A binder for choline-phosphate cytidylyltransferase from Pentapetalae faced a problem of mixed chemistry. The site, formed by helices and loops, set aliphatic and aromatic side chains among histidines, charged groups and exposed backbone. Nonpolar surface had to be covered without leaving polar groups stripped of both water and partners. All structures and outcomes described here were computed, and none was confirmed by experiment.

Target sequence: MTTEVREQAQQDPPTDRPVRVYADGIYDLFHYGHARSLEQAKKLFPNTYLLVGCCNDELTHQFKGKTVMTDKERYESLRHCKWVDEVIPDAPWVVTAEFLDKHQIDYVAHDALPYADASGASNDVYDFVSALLISFYRS

The starting binder, a three-helix protein of 64 residues: QDFLDFLEGLFFSEEGGEWTYNRLKRGKEKAKTDPEKREALKNDLPDVEETIRLYEEYREEKRQ

Here is the predicted structure of the unmutated complex.
Amino acid sequence: MTTEVREQAQQDPPTDRPVRVYADGIYDLFHYGHARSLEQAKKLFPNTYLLVGCCNDELTHQFKGKTVMTDKERYESLRHCKWVDEVIPDAPWVVTAEFLDKHQIDYVAHDALPYADASGASNDVYDFVSALLISFYRS
Amino acid sequence: QDFLDFLEGLFFSEEGGEWTYNRLKRGKEKAKTDPEKREALKNDLPDVEETIRLYEEYREEKRQ
């Protein structure tokens, strides 16, 4: 489970370049709820570069289940969203420090979730990443 | 309200908005006859239906 309390990682967002914010998901049947989440992520900072990772079919079917759209369709859906600056296909199921360094990600944005992501599979991620809590109500 | 600006972002280009819309419609149809796709759509169906409705309204207003 990711929490909002890791303030130490929030000391210095860059001021001389766009803040690189990463969000990930499955984005099956891209709808307004997905778009609201991404709009909020894009607007976290005045100058945000929003990278959106989308897991491929193999990982998604292994760890979550069947989707309605193929991964190519899910990637393309994200490319049509105004706030998405870059789509990362084949996103990892678990975000690692290596992945964050490779893409020079400053912040990871995600919803507040109860225990689902505290399974232990992501422990290293919580140690390295500034978790920005985006609480989304479907309104 | 800023909802129109949001819709322009969601349906960013005319081509992209229509692509998204058609995929949502097609995905709903596929879920009618495929139990695994129906289960995959289950929790998102209200949002999918609302997005379809929003696109149809959005296109009507732009035609005026």

Every swap was made in the binder, and each mutant was compared with the parent, the best design up to that point.

After Asp5Glu/Phe11Lys/Phe12Met/Asp44Asn, the binder was predicted to bind more tightly. In the loop following the first helix, Phe11 had lacked a steady partner and Phe12 had rested on the target's Lys82. Now Lys11 lay against the target's Lys82 and Trp83, with a backbone hydrogen bond to the former, while Met12 reached Phe30, His80 and Cys81, a patch suited to a flexible nonpolar chain. Asn44 added a hydrogen bond to the target's His31, and Glu5 made a backbone hydrogen bond to its Tyr32. Although the binder's Phe6 lost some packing, the swaps prevailed as a group and were all carried forward.

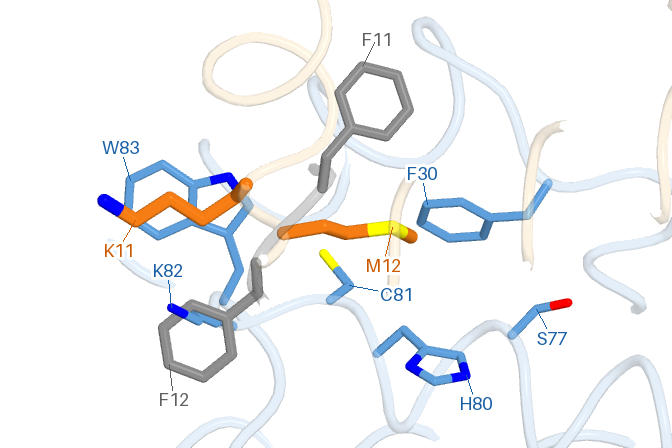
Phe12Met and Phe11Lys near the target's Phe30, His80, Cys81, Lys82 and Trp83, with old side chains gray, new ones orange and target residues blue. Dashes in these pictures mark polar contacts in a single prediction; a bond that most other predictions lack is treated as absent in the text.

There was reason to expect that Gly16Ser/Glu36Leu/Asp47Glu/Glu50Asp made binding weaker. Ser16 gained a hydrogen bond to the target's His80, and positions 36 and 47 kept their partners. However, the shorter Asp50 no longer reached the target's Tyr32, and the binder's Met12 slipped off Phe30 and Cys81. The lost packing may have outweighed the new bond, and the parent was retained.

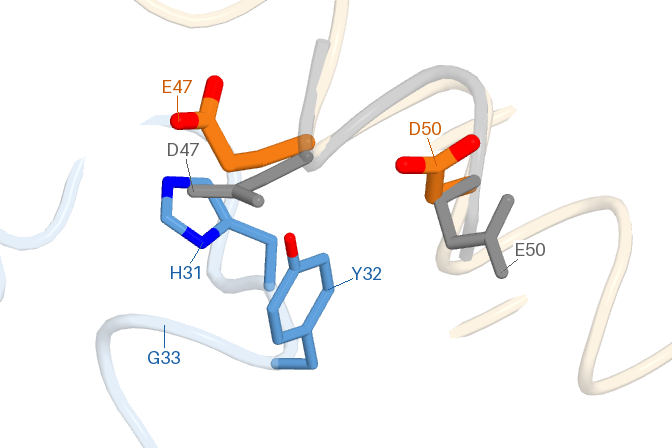
Asp47Glu and Glu50Asp beside the target's His31, Tyr32 and Gly33.

In mutant Glu5Lys/Arg23His/Leu41Glu/Val48Glu, predicted binding was diminished. Arg23, on the second helix, had formed a salt bridge with the target's Glu73; the shorter, mostly neutral histidine kept only packing contacts. Lys5 lost the bond to the target's Tyr32. On the third helix, two carboxylates replaced aliphatic groups that had covered the target's Leu29, probably a poor exchange beside a hydrocarbon.

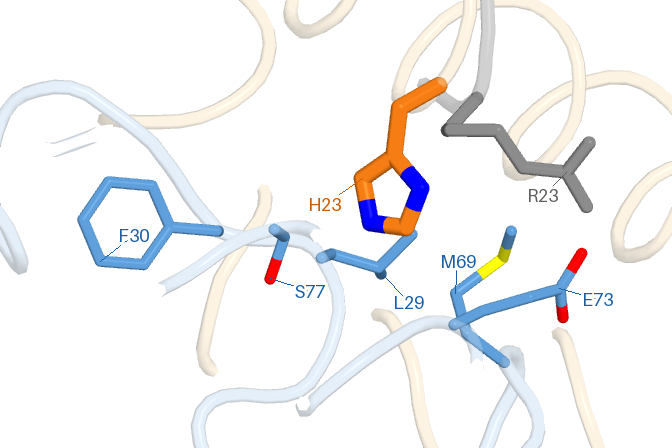
Arg23His near the target's Met69, Glu73 and Ser77.

Modelling suggested that Gly9Lys/Pro46Ala hindered recognition of the target. Lys9, like the glycine, only grazed the target's Tyr32 and Ala35, and position 46 had no steady partner in either form. The binder's Glu36 even gained a salt bridge to the target's Lys66, so the contacts did not explain the decline.

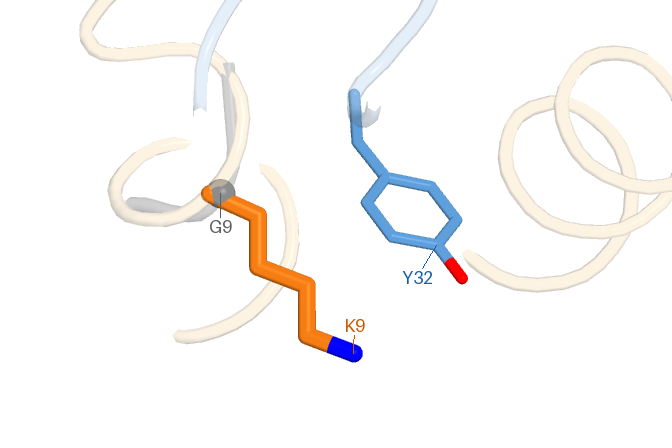
Gly9Lys beside the target's Tyr32.

With Leu24Ala/Glu36Ala/Glu50Val in the binder, its affinity was expected to fall. Ala36 and Val50 still met the target's Lys66 and Tyr32, respectively. But Ala24, on the second helix, scarcely reached the target's Leu29, and the binder's Leu41 lost hold of the same residue. Uncovering this leucine was a plausible cause.

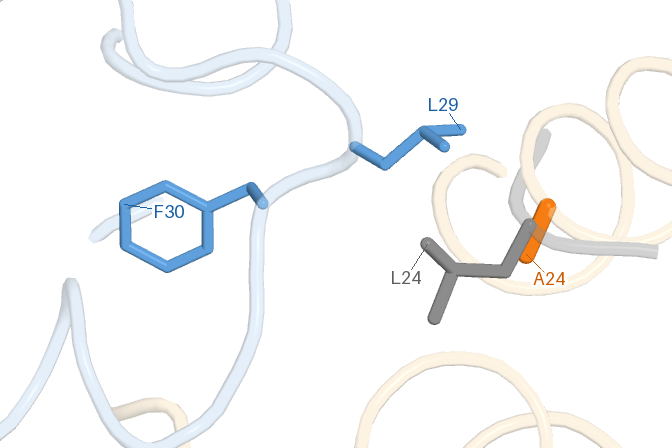
Leu24Ala near the target's Leu29 and Phe30.

Modelled binding after Leu10Met/Pro46Ala/Asp47Pro improved. Met10 occupied the leucine's place against the target's Phe30, His31 and Tyr32, Pro47 packed on His31 as the aspartate had, and Ala46 made no steady contact. The binder's Gly9 gained a backbone hydrogen bond to the target's Trp83. A pliable methionine and an uncharged ring at 47 may have fitted the aromatic groups better, though their effects were not separated. This mutant became the parent.

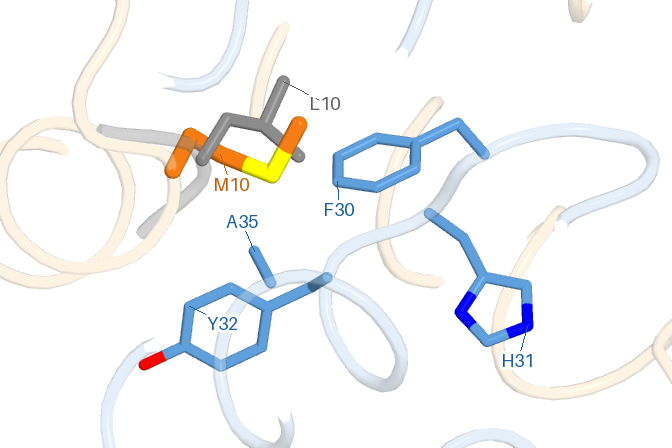
Leu10Met against the target's Phe30, His31, Tyr32 and Ala35.

After Met10Gln/Lys11Gln, the binder was predicted to bind far more loosely. Gln10 gave up the target's Phe30, His31 and Tyr32 and touched only Ala35. Gln11 stayed against the target's Lys82 and Trp83 but lost the backbone bond. Glutamine resembles methionine in size, yet its amide is costly to remove from water, which could explain its withdrawal from the rings.

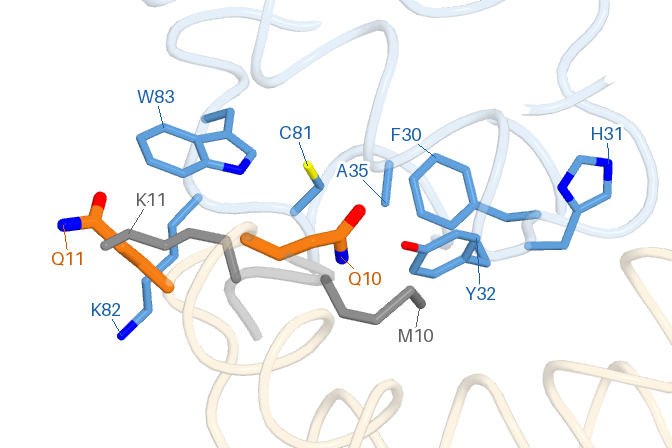
Met10Gln and Lys11Gln near the target's Phe30, His31, Tyr32, Lys82 and Trp83.

Arg26His/Asp34Glu/Glu36Lys was expected to weaken binding. Positions 26 and 34 had little or no contact before and none that was steady afterward. Glu36, however, had been paired with the target's Lys66, and the swap replaced that salt bridge with neighboring positive charges, a probable penalty. The binder's Arg23 also came away from the target's Met69.

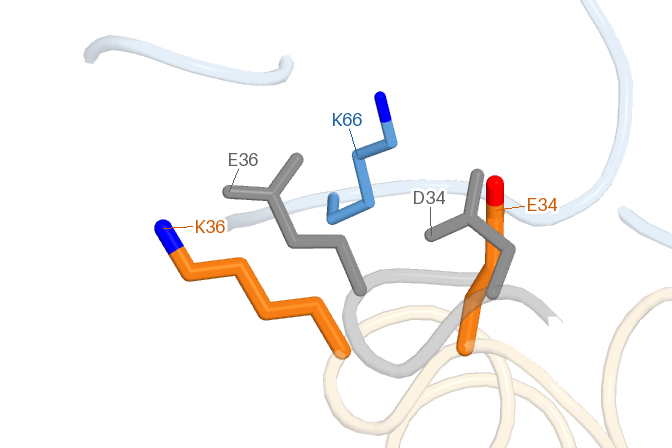
Glu36Lys and Asp34Glu with the target's Lys66.

In mutant Phe6Met/Gly9Lys, predicted binding was enhanced. On the first helix, Met6 packed on the target's Tyr32 as the phenylalanine had, and Lys9 preserved the backbone bond to Trp83, so the contacts offered no clear reason. Gly9Lys had earlier belonged to a losing mutant; either its companion swap or the changed parent could have made the difference. Both swaps were carried forward.

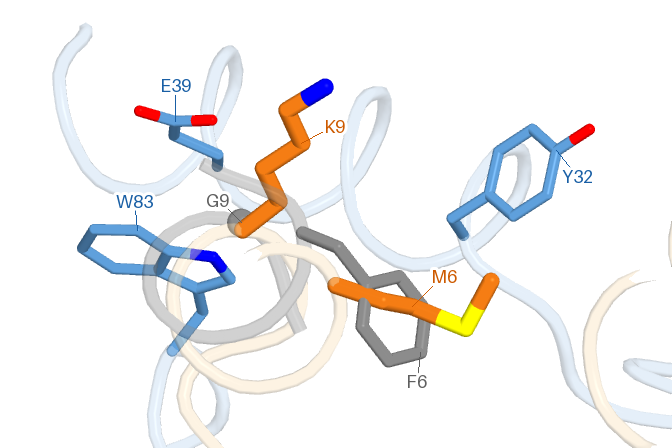
Gly9Lys and Phe6Met near the target's Tyr32, Glu39 and Trp83.

The calculations suggested that Lys11Trp/Met12Tyr/Pro47Asn/Glu50Val greatly hindered recognition. With two bulky aromatics, the loop shifted along the target: Trp11 took over Phe30 and His80, while Tyr12 moved toward Lys82 and hydrogen-bonded to the backbone there and at His80 and Val84. The binder's Met10 lost the target's Phe30 and His31, Lys9 lost its bond to Trp83, and both Asn47 and Val50 left Tyr32. The added hydrogen bonds apparently could not repay the disrupted packing.

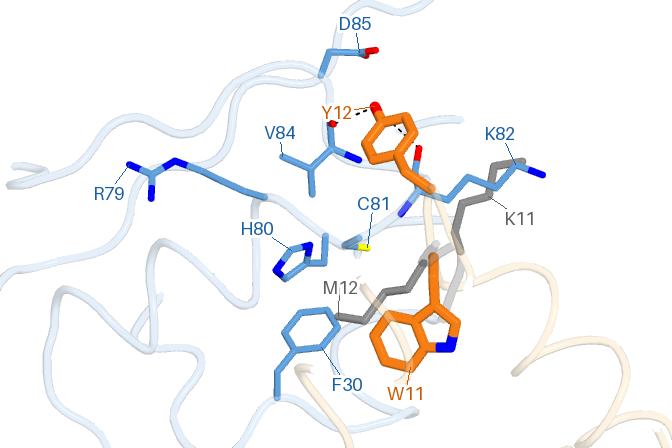
Met12Tyr and Lys11Trp near the target's Phe30, His80, Cys81, Lys82 and Val84.

When the binder carried Glu36Met/Leu41Asp, its predicted affinity fell. Met36 could form no salt bridge and merely brushed the target's Lys66. Asp41, short and charged, abandoned Leu29, and the nearby binder residue Asn44 lost both its packing and its hydrogen bond at the target's His31. The third helix thus seemed to have loosened at several points.

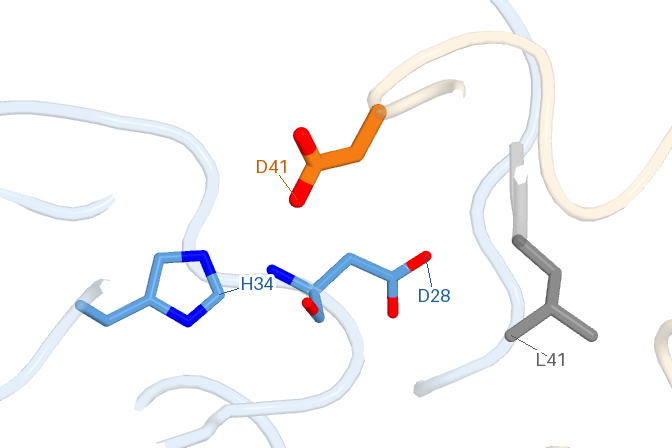
Leu41Asp near the target's Asp28 and His34, with the old binder laid onto the new pose.

Computed binding after Met12His/Lys37Asn deteriorated sharply. His12 packed on the target's His80 and bonded to its backbone, but relinquished Phe30 and Cys81. Asn37 lost the lysine's packing on the target's Val68, and the binder's Pro47 left Tyr32. Both swaps traded a long chain for a more compact polar group, which probably covered these nonpolar surfaces poorly.

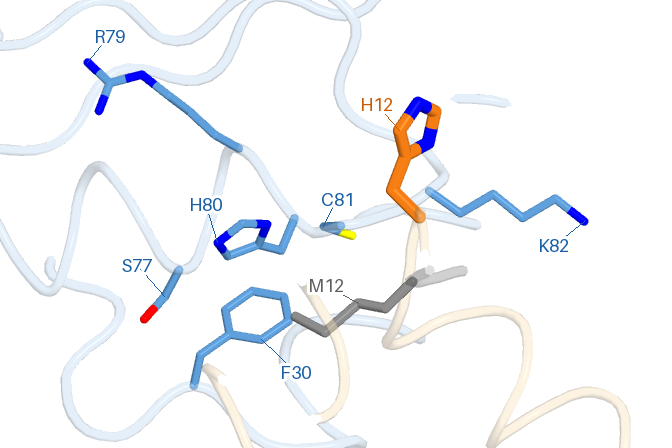
Met12His near the target's Phe30, His80 and Cys81.

After Thr20Val/Glu36Trp/Leu41Phe/Pro47Trp, the binder was expected to bind much more loosely. Val20 remained at the fringe of the target's Phe30, and Trp47 kept His31 and Tyr32 while adding Gly33. Trp36 lay against the target's Lys66 without a salt bridge, and Phe41 only skimmed Leu29, where leucine had packed. Greater hydrophobic bulk appeared to be no substitute for matching shape and charge.

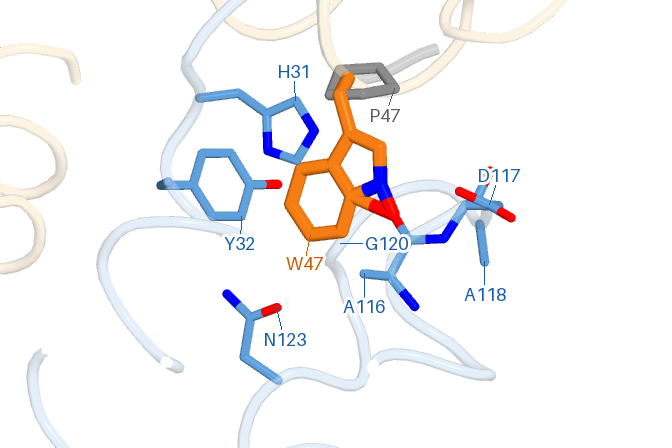
Pro47Trp near the target's His31 and Tyr32, with the old binder laid onto the new pose.

There was reason to expect far weaker binding from Lys9Arg/Leu24Asp/Val48Phe. The complex could not be modelled reliably, so the new contacts were unknown. In the parent, Lys9 had bonded to the target's Trp83, Leu24 had covered Leu29 and Met69, and Val48 had also met Leu29. A carboxylate and a large ring at this aliphatic patch were plausible liabilities.

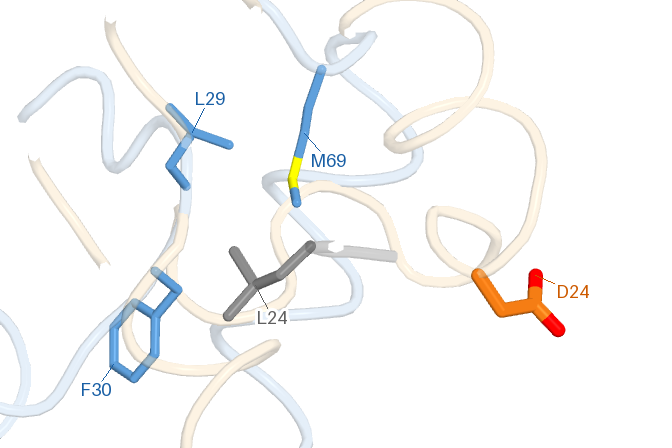
Leu24Asp near the target's Leu29, Phe30 and Met69, with the mutant laid onto the parent's pose.

Mutant Asp34Pro/Glu36Met showed diminished binding in the model. Loop position 34 had no steady partner before or after. Met36 exchanged the salt bridge with the target's Lys66 for packing on Val68, which the binder's Lys37 vacated. The missing ion pair may have been responsible, although proline could also have constrained the loop.

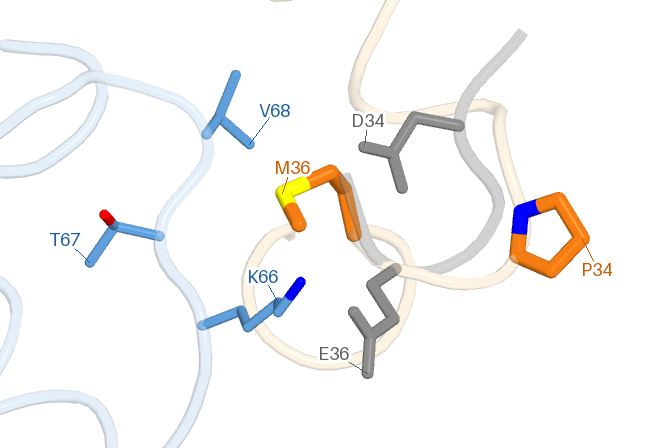
Glu36Met and Asp34Pro near the target's Lys66, Thr67 and Val68.

Modelling suggested that Met12Gly/Leu24Ala/Asp34Gln/Glu50Lys severely hindered recognition. No trustworthy bound arrangement emerged. Asp34 had lacked a steady partner and Glu50 had rested on the target's Tyr32, while the other swaps cut away side chains that had covered Phe30, His80, Cys81, Leu29 and Met69. Stripping two nonpolar contacts at once was a reasonable, if unproven, explanation.

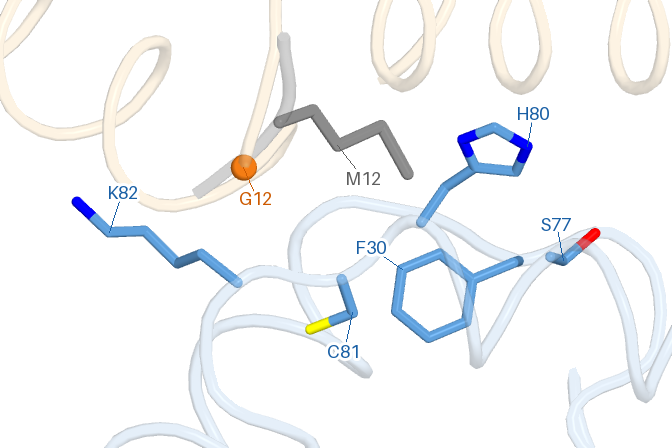
Met12Gly near the target's Phe30, His80 and Cys81.

The best design overall therefore carried Asp5Glu/Phe6Met/Gly9Lys/Leu10Met/Phe11Lys/Phe12Met/Asp44Asn/Pro46Ala/Asp47Pro. It was predicted to bind far better than the starting binder, and its interface was modelled with confidence.

Final sequence: QDFLEMLEKMKMSEEGGEWTYNRLKRGKEKAKTDPEKREALKNNLAPVEETIRLYEEYREEKRQ

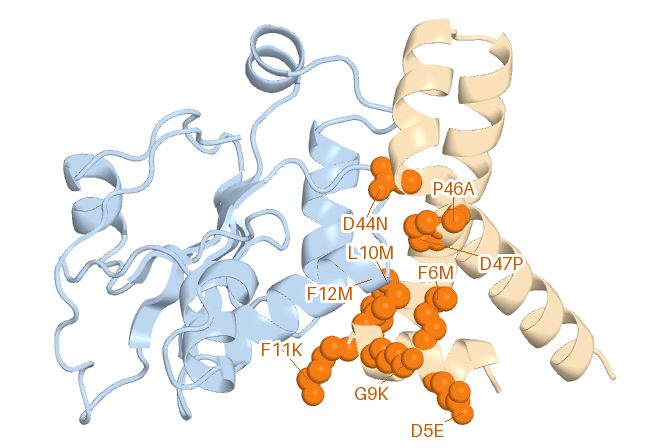
The whole final complex, with the target pale blue, the binder pale orange and side chains that differ from the start as orange spheres.

Because swaps always came in groups, the preferences of single positions remained inferences. The predictions favored flexible nonpolar side chains on the target's aromatic stretch from Phe30 to Tyr32: methionine at binder positions 6, 10 and 12, the last also reaching His80 and Cys81, together with proline at 47. They favored aliphatic cover for the target's Leu29, supplied by Leu24, Leu41 and Val48. The binder's Trp19 lay along the target helix from Glu73 to His80, but was never varied.

Around this packing, the favored design placed complementary polar groups: Arg23 and Glu36 opposite the target's Glu73 and Lys66, Asn44 bonded to its His31, and Lys9 and Lys11 making backbone hydrogen bonds at its Trp83 and Lys82. The predictions disfavored mutants that put polar residues at 10 or 12, carboxylates beside the target's Leu29, or large aromatics in the loop at 11 and 12 or along the third helix, as well as those that truncated 12 or 24 or removed the acid at 36. Extra hydrogen bonds did not rescue predicted binding when nonpolar packing was lost.